# Side-chain substitutions in a minibinder against an HNH endonuclease

The site on this HNH endonuclease mixes two kinds of chemistry. Its helices expose aliphatic and aromatic side chains that favor burial, yet among them lie arginines and aspartates that need water or a polar partner. A binder, here a helical minibinder of 92 residues, has to cover the first kind without stranding the second. All structures and binding effects described here are computed rather than measured.

Target sequence: MGKNWDWSYQKGREKRMELEVDARMHNMPFDPRKIPLHSHCGTMQSHFNKGWQSVRAIDIQLRVDGQQSYKNAREALKKRFGESNGR

Starting binder sequence: SAQDVIDLLRLVLRKLKETGFSASEIKEIYLQAVEIVRLLSQVFLELIEEVESDGEDEEATEEILREIRRAHREFMREAGGVLREIFDLMNQ

A model of the two together, with the target as the first chain:
């Protein structure tokens, strides 16, 4: 069993998430049909494509809202308990 | 607030129950949720370290540390509960 195929699948997911989230954060259009070239090996590219295509709206929503919720929570905690004497 | 993260995780759990997801898809969501919880847990730990190193008033410092540790435990308890429910869906 080749670990390269699982690795390519995860790379497909990771790249899709990276590009789609980045586009949303910068209010730029994103076309999920434009799958990047990952490998000249057809089998590896096929697994990359499957990973790319497996990304659901909930994956993107969790990444976007999770980043924002984390940032808001971090800021609130620092204000409540953080560097009290600093400005 | 830390409650915003808890609320987001509960929303995600609700959506996973309402829509058919494969175990593999739920696993990916679970791992993302765990990472968010881990990152916020690290913020609590960093705050504890900062307060301990400032050490201006021993009594005031201990009170602040007690509150941070309490908030951290409460966050982890609630977040852990939601993560467990997502994990259980993954194994169905």
């Amino acid at each position: 069993m080749g670990k390269n195929w699982d690795w390519s699948y995860q790379k497909g997911r990771e790249k899709r998430m990276e590009l789609e989230v980045d586009a949303r954060m910068h209010n730029m259009p994103f076309d999920p049909r434009k799958i990047p070239l990952h490998s000249h090996c057809g089998t590896m590219q096929s697994h990359f494509n499957k990973g790319w295509q497996s990304v659901r709206a909930i994956d993107i929503q969790l990444r976007v809202d999770g980043q924002q919720s984390y940032k808001n929570a971090r800021e609130a905690l620092k204000k409540r308990f953080g560097e009290s004497n600093g400005r | 607030s830390a409650q915003d993260v808890i609320d987001l995780l509960r929303l995600v759990l609700r959506k996973l129950k309402e829509t058919g997801f494969s175990a593999s898809e739920i696993k990916e969501i679970y791992l993302q949720a765990v990472e968010i919880v881990r990152l916020l847990s690290q913020v609590f730990l960093e705050l504890i370290e900062e307060v301990e190193s400032d050490g201006e008033d021993e009594e005031a410092t201990e009170e602040i540390l007690r509150e941070i540790r309490r908030a951290h435990r409460e966050f982890m308890r609630e977040a852990g509960g939601v993560l467990r429910e997502i994990f259980d869906l993954m194994n169905q």

Each mutant is built on, and compared with, the working design, meaning the best design up to that point. Residues belong to the binder unless marked as the target's.

## L39K

For L39K, the model expects binding to fall sharply. L39, in helix 2, rests against target Y70, and the mutant has no reliably modelled complex. Placing a charge at a nonpolar contact may be costly in this sequence. The starting design is retained.

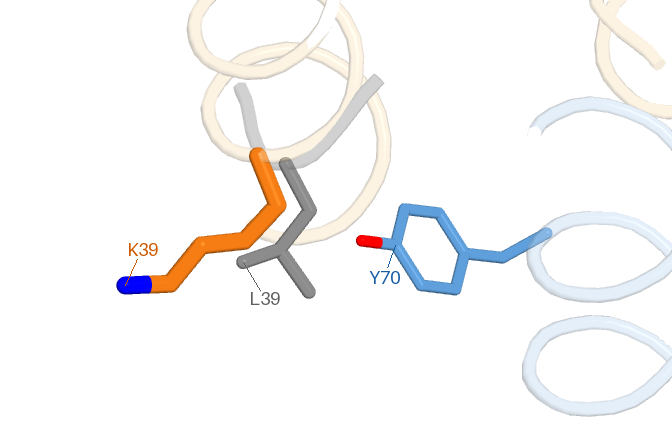
L39K overlaid on the earlier pose, with the old side chain in gray, the new one in orange and target Y70 in blue. Throughout, dashed lines are the polar contacts of just the one model drawn; the discussion ignores those that don't recur across predictions.

## L40Y

Predicted binding after L40Y is far worse than that of the working design. L40, in helix 2, nestles among target Y70, A73 and L77. The mutant cannot be placed with confidence, possibly because the larger, rigid tyrosine ring does not fit there. Leucine stays.

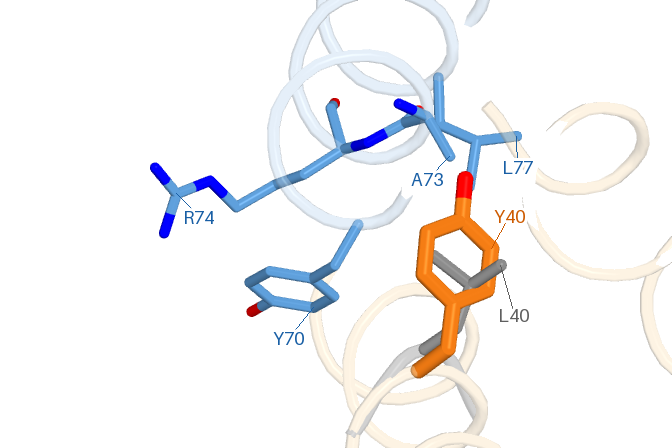
L40Y overlaid on the earlier pose, with target Y70, A73, R74 and L77.

## Q32M, V43I and F44W

Modelled binding after Q32M, V43I and F44W is much weaker. Along helix 2, Q32 hydrogen-bonds to target D59 and R63, V43 meets target Y70, R74 and L77, and F44 also touches target L77. No dependable pose emerges, so lost polarity and added bulk cannot be separated as causes. All three are discarded.

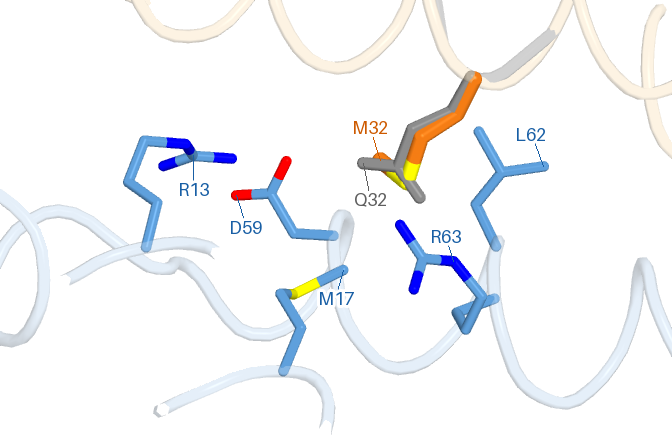
Q32M overlaid on the earlier pose, near target D59, L62 and R63.

## L16V, L40I and E50W

Here L16V, L40I and E50W greatly lower predicted binding. L16, in helix 1, contacts target I58, whereas E50, in helix 2, has no stable partner. The mutant's placement is uncertain. Replacing interface leucines with β-branched residues may disturb packing or helix stability, but no substitution is tested alone, and none is kept.

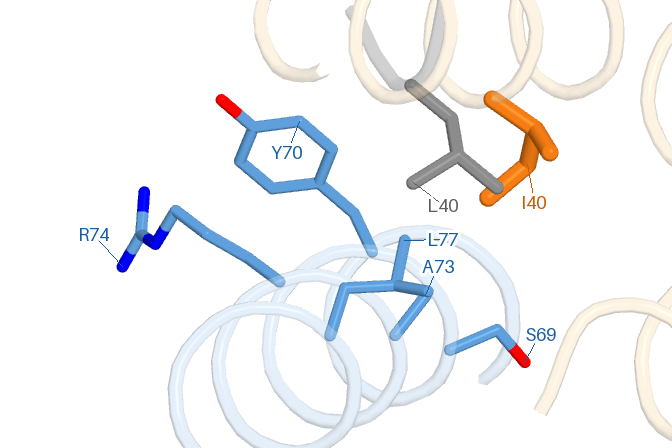
L40I with target Y70, A73 and L77.

## V51I, I64M and A71D

Together, V51I, I64M and A71D seem to enhance predicted affinity. In helix 3, M64 lies against target F81, which I64 only grazes, and D71 forms a salt bridge with target R80 that alanine cannot make. E67 also pairs with that arginine, while Q32 loses its hydrogen bond to target D59. Position 51, in helix 2, remains marginal. Closer packing and charge pairing plausibly share the credit, and all three enter the working design.

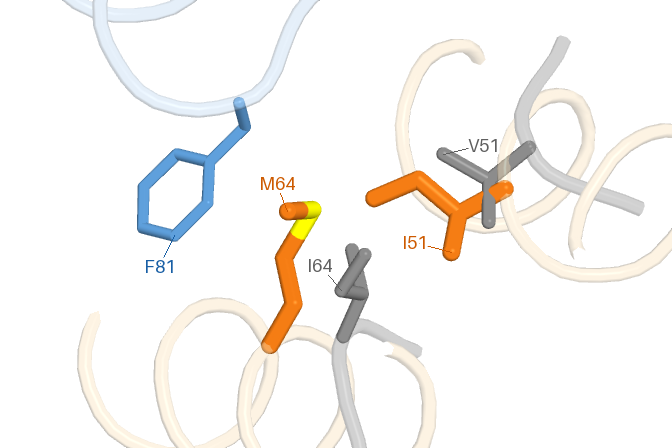
I64M and V51I with target F81.

## K27R, L39K and T61S

In the calculation, K27R, L39K and T61S appear to boost binding. Positions 27 (helix 2) and 61 (helix 3) make no lasting target contact before or after. K39 leans on target Y70 as leucine does, presumably through its methylene chain. Q32 regains its hydrogen bond to target D59, and V43 gains contact with target L77.

L39K alone is strongly disfavored in the starting design, so its effect evidently depends on the surrounding sequence, in a way the contacts do not explain. All three are carried forward.

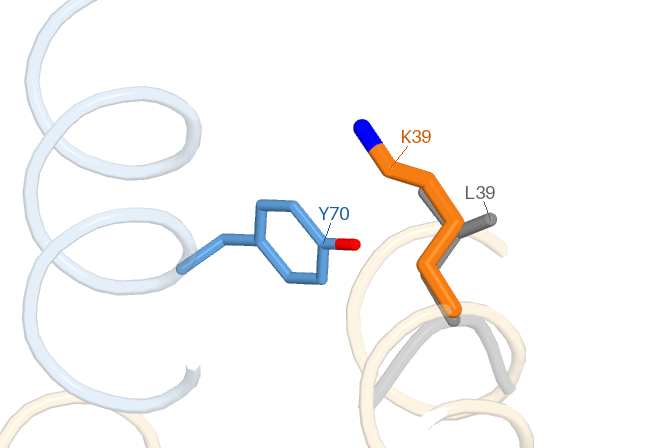
L39K beside target Y70.

## E25T, E28L and D71G

For E25T, E28L and D71G, the model expects binding to fall. Each removes a salt bridge: E25 and E28, in helix 2, pair with target R56 and R13 respectively, and D71 with target R80. L28 still touches target R13 but cannot keep the hydrogen bond to target Q10. Poorer charge complementarity is the likely cause, and glycine may also loosen helix 3. The acidic residues stay.

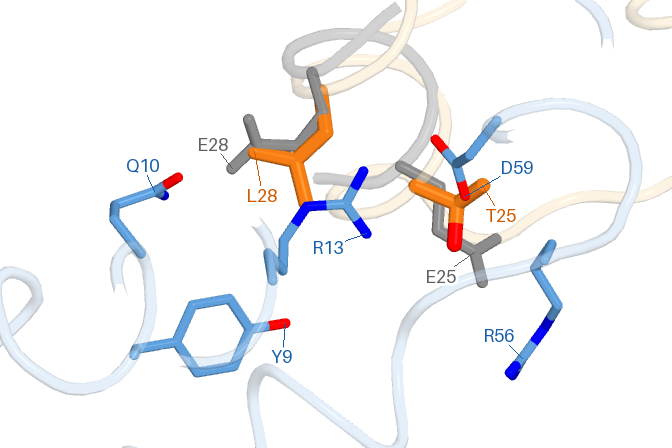
E28L and E25T with target Q10, R13 and R56.

## Q32R

Computed binding after Q32R is worse than that of the working design. The glutamine amide hydrogen-bonds to target D59 and R63. Arginine contacts target L62 and R63 but forfeits those bonds and brings like charges together, which probably contributes to the loss. Nearby, I29 loses contact with target D59 and L62. Q32 is retained.

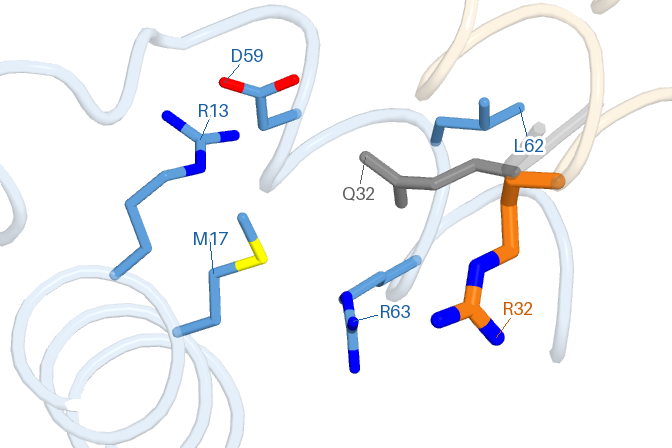
Q32R with target D59, L62 and R63.

## T19V

Predicted binding after T19V is much weaker. T19, in a loop, only brushes target R56, and valine has no persistent contact. F21 parts from target R56, and V43 from target L77. The threonine hydroxyl may help shape the loop, though these small contact changes hardly explain so large an effect. T19 stays.

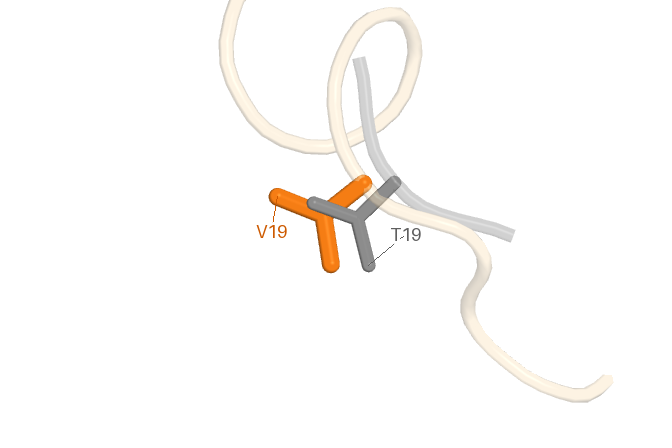
T19V, with the earlier binder overlaid on the new pose and no target residue close enough to draw.

## V12I, I51V and R70H

Here V12I, I51V and R70H lower modelled binding. Locally they look harmless: I12, in helix 1, sits more fully against target I58 and L62, V51 gives up only a glancing contact with target F81, and H70, in helix 3, removes a like charge near target R80. However, E28 loses its hydrogen bond to target Q10 and V43 leaves target L77, suggesting an unfavorable shift in fit. The set is dropped.

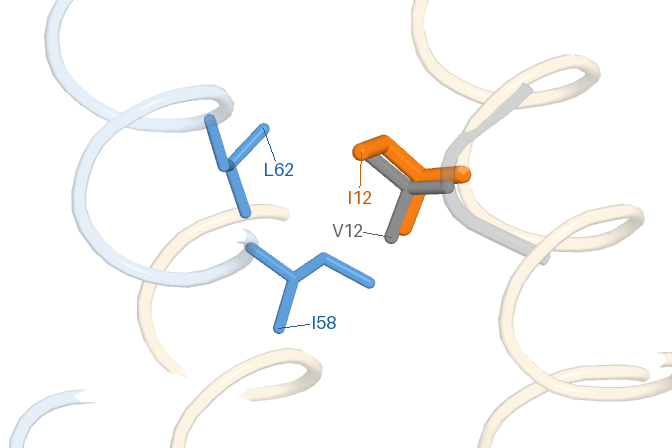
V12I with target I58 and L62.

## D71R

D71R seems to diminish predicted affinity severely. It replaces the salt-bridge partner of target R80 with another positive charge, and no trustworthy pose results. Because designs with alanine or glycine here can still be placed, repulsion probably adds to the cost of the lost pairing. D71 is retained.

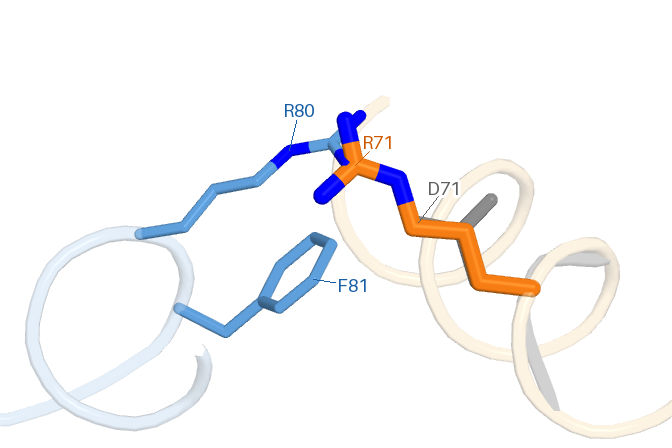
D71R overlaid on the earlier pose, with target R80 and F81.

## E56K

In the model, E56K appears to be neutral. Neither side chain at this loop position engages the target consistently, which likely explains why this charge reversal is tolerated. The working design is unchanged.

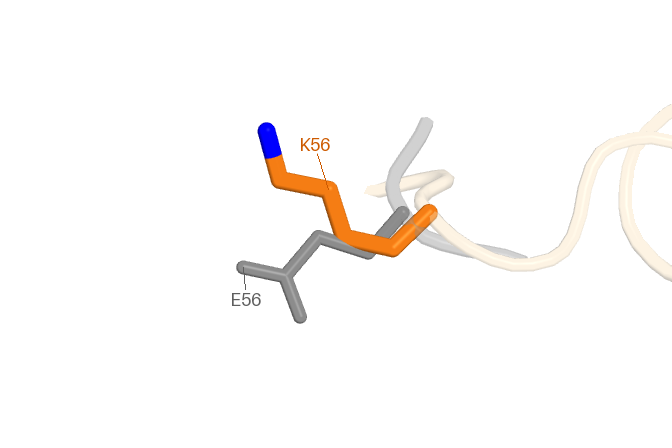
E56K, with no target residue close enough to draw.

## L8H

For L8H, the model expects binding to rise. L8, in helix 1, lies against target L62 and D65. Histidine hydrogen-bonds to target D65 and the backbone of target G66, and also reaches target S69. D4 now meets target S69 and L11 meets target L62 and D65, although K15, L16 and F21 lose contacts with target Q61, I58 and R56, respectively. The imidazole probably suits this polar patch because it both covers surface and satisfies groups that leucine cannot. L8H joins the working design.

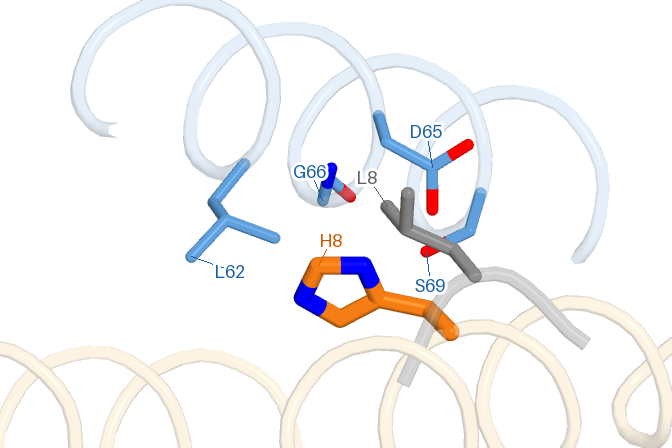
L8H with target L62, D65, G66 and S69.

## I36L, E50W and E67R

Predicted binding after I36L, E50W and E67R is on par with that of the working design. L36, in helix 2, preserves the contact with target G66, and W50 merely skims target F81 and G82. R67 loses the salt bridge to target R80 and most of the contact with target F81. That bridge may be dispensable while D71 is present, or the effects may cancel. None is adopted.

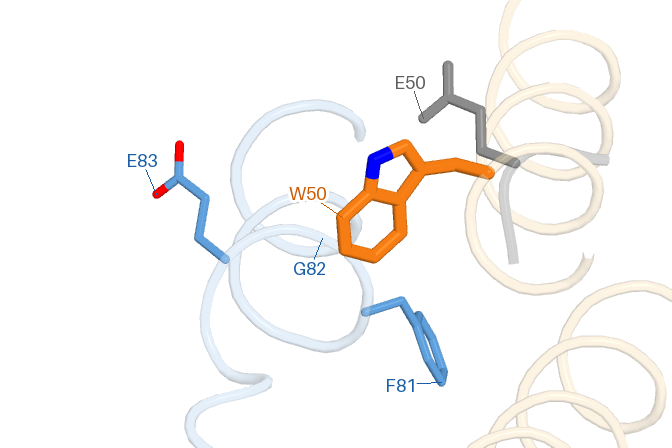
E50W with target F81, G82 and E83.

## Q32M

Computed binding after Q32M is about the same. In the current working design, Q32 touches target R63 without its earlier hydrogen bonds. Methionine keeps that contact and adds target L62, so it seems to sacrifice little while avoiding the charge that arginine brings. Glutamine remains.

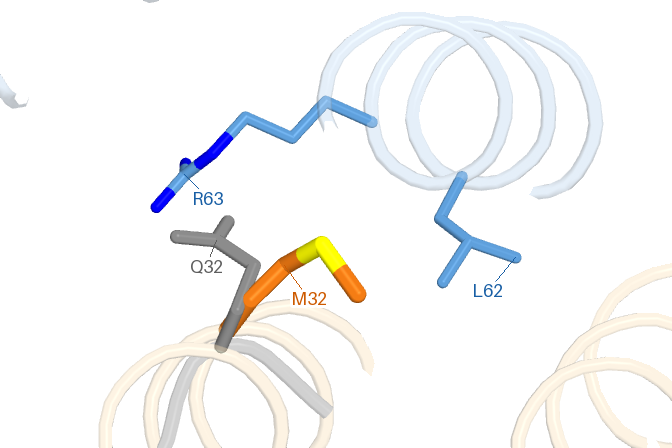
Q32M with target L62 and R63.

## V5L, I51L and M64R

Here V5L, I51L and M64R keep predicted binding steady. L5, in helix 1, still meets target S69, and L51 stays at the fringe of target F81. R64 covers that ring as methionine does and hydrogen-bonds to the backbone of target R80. Any gain may be offset as D4 leaves target S69 and V43 leaves target L77. The set is not carried forward.

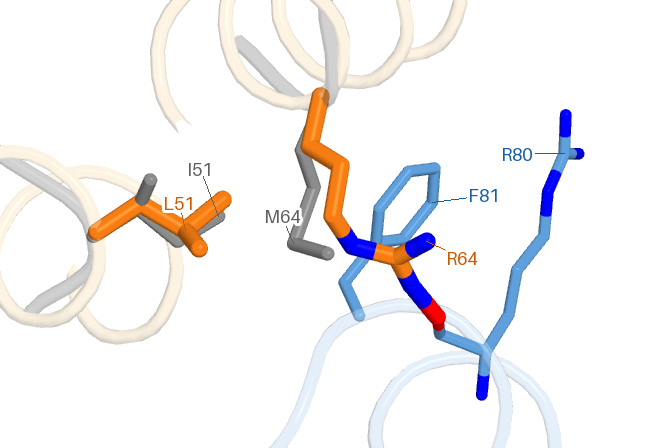
M64R and I51L with target R80 and F81.

## D4S, E28W and K39V

By the model's estimate, D4S, E28W and K39V appear to compromise binding. S4, in helix 1, adds hydrogen bonds to the backbone of target S69 and A73, and V39 still touches target Y70. W28, however, gives up the salt bridge to target R13 for a faint contact with target R63, and V43 separates from target L77. The lost charge pair is a plausible but unproven cause. All three are discarded.

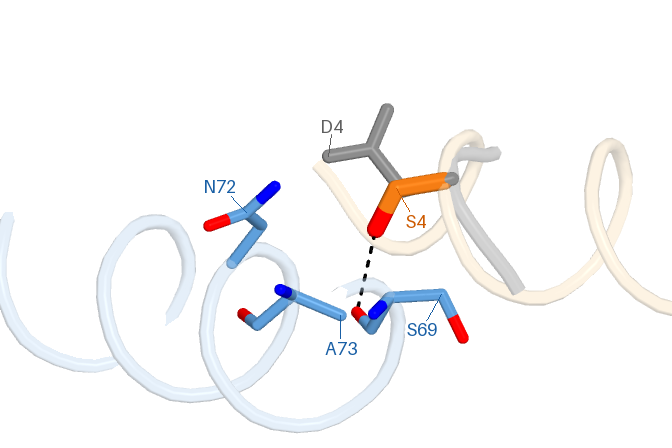
D4S with target S69, N72 and A73.

## The final design and the preferences of the site

The best design overall is the one reached with L8H. It carries L8H, K27R, L39K, V51I, T61S, I64M and A71D, and is predicted to bind far better than the starting design, through a confidently modelled interface.

Final binder sequence: SAQDVIDHLRLVLRKLKETGFSASEIREIYLQAVEIVRKLSQVFLELIEEIESDGEDEEASEEMLREIRRDHREFMREAGGVLREIFDLMNQ

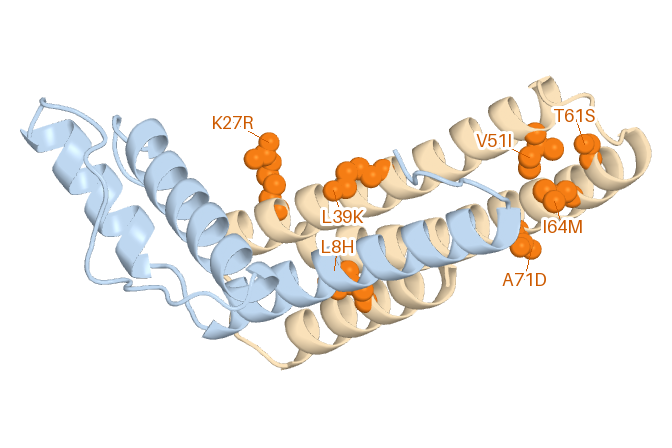
The final complex, with the target in pale blue, the binder in pale orange and side chains that differ from the start as orange spheres.

The predictions favor a nonpolar center in which L40, V43, F44 and L47 cover the patch around target Y70, A73 and L77, with I68 and a long side chain at position 64 against target F81. Around it, they favor acidic residues facing arginines: E25 and E28 toward target R56 and R13, and especially D71 toward target R80. At position 8 they prefer hydrogen-bonding histidine to leucine, and at position 32 an uncharged glutamine or methionine. Lysine at position 39 is accommodated against target Y70, but only in some sequence contexts.

The predictions disfavor arginine at positions 32 and 71, tyrosine at 40 and valine in place of the loop residue T19. On the less direct evidence of combined substitutions, they also disfavor exchanging the arginine-facing glutamates for uncharged side chains.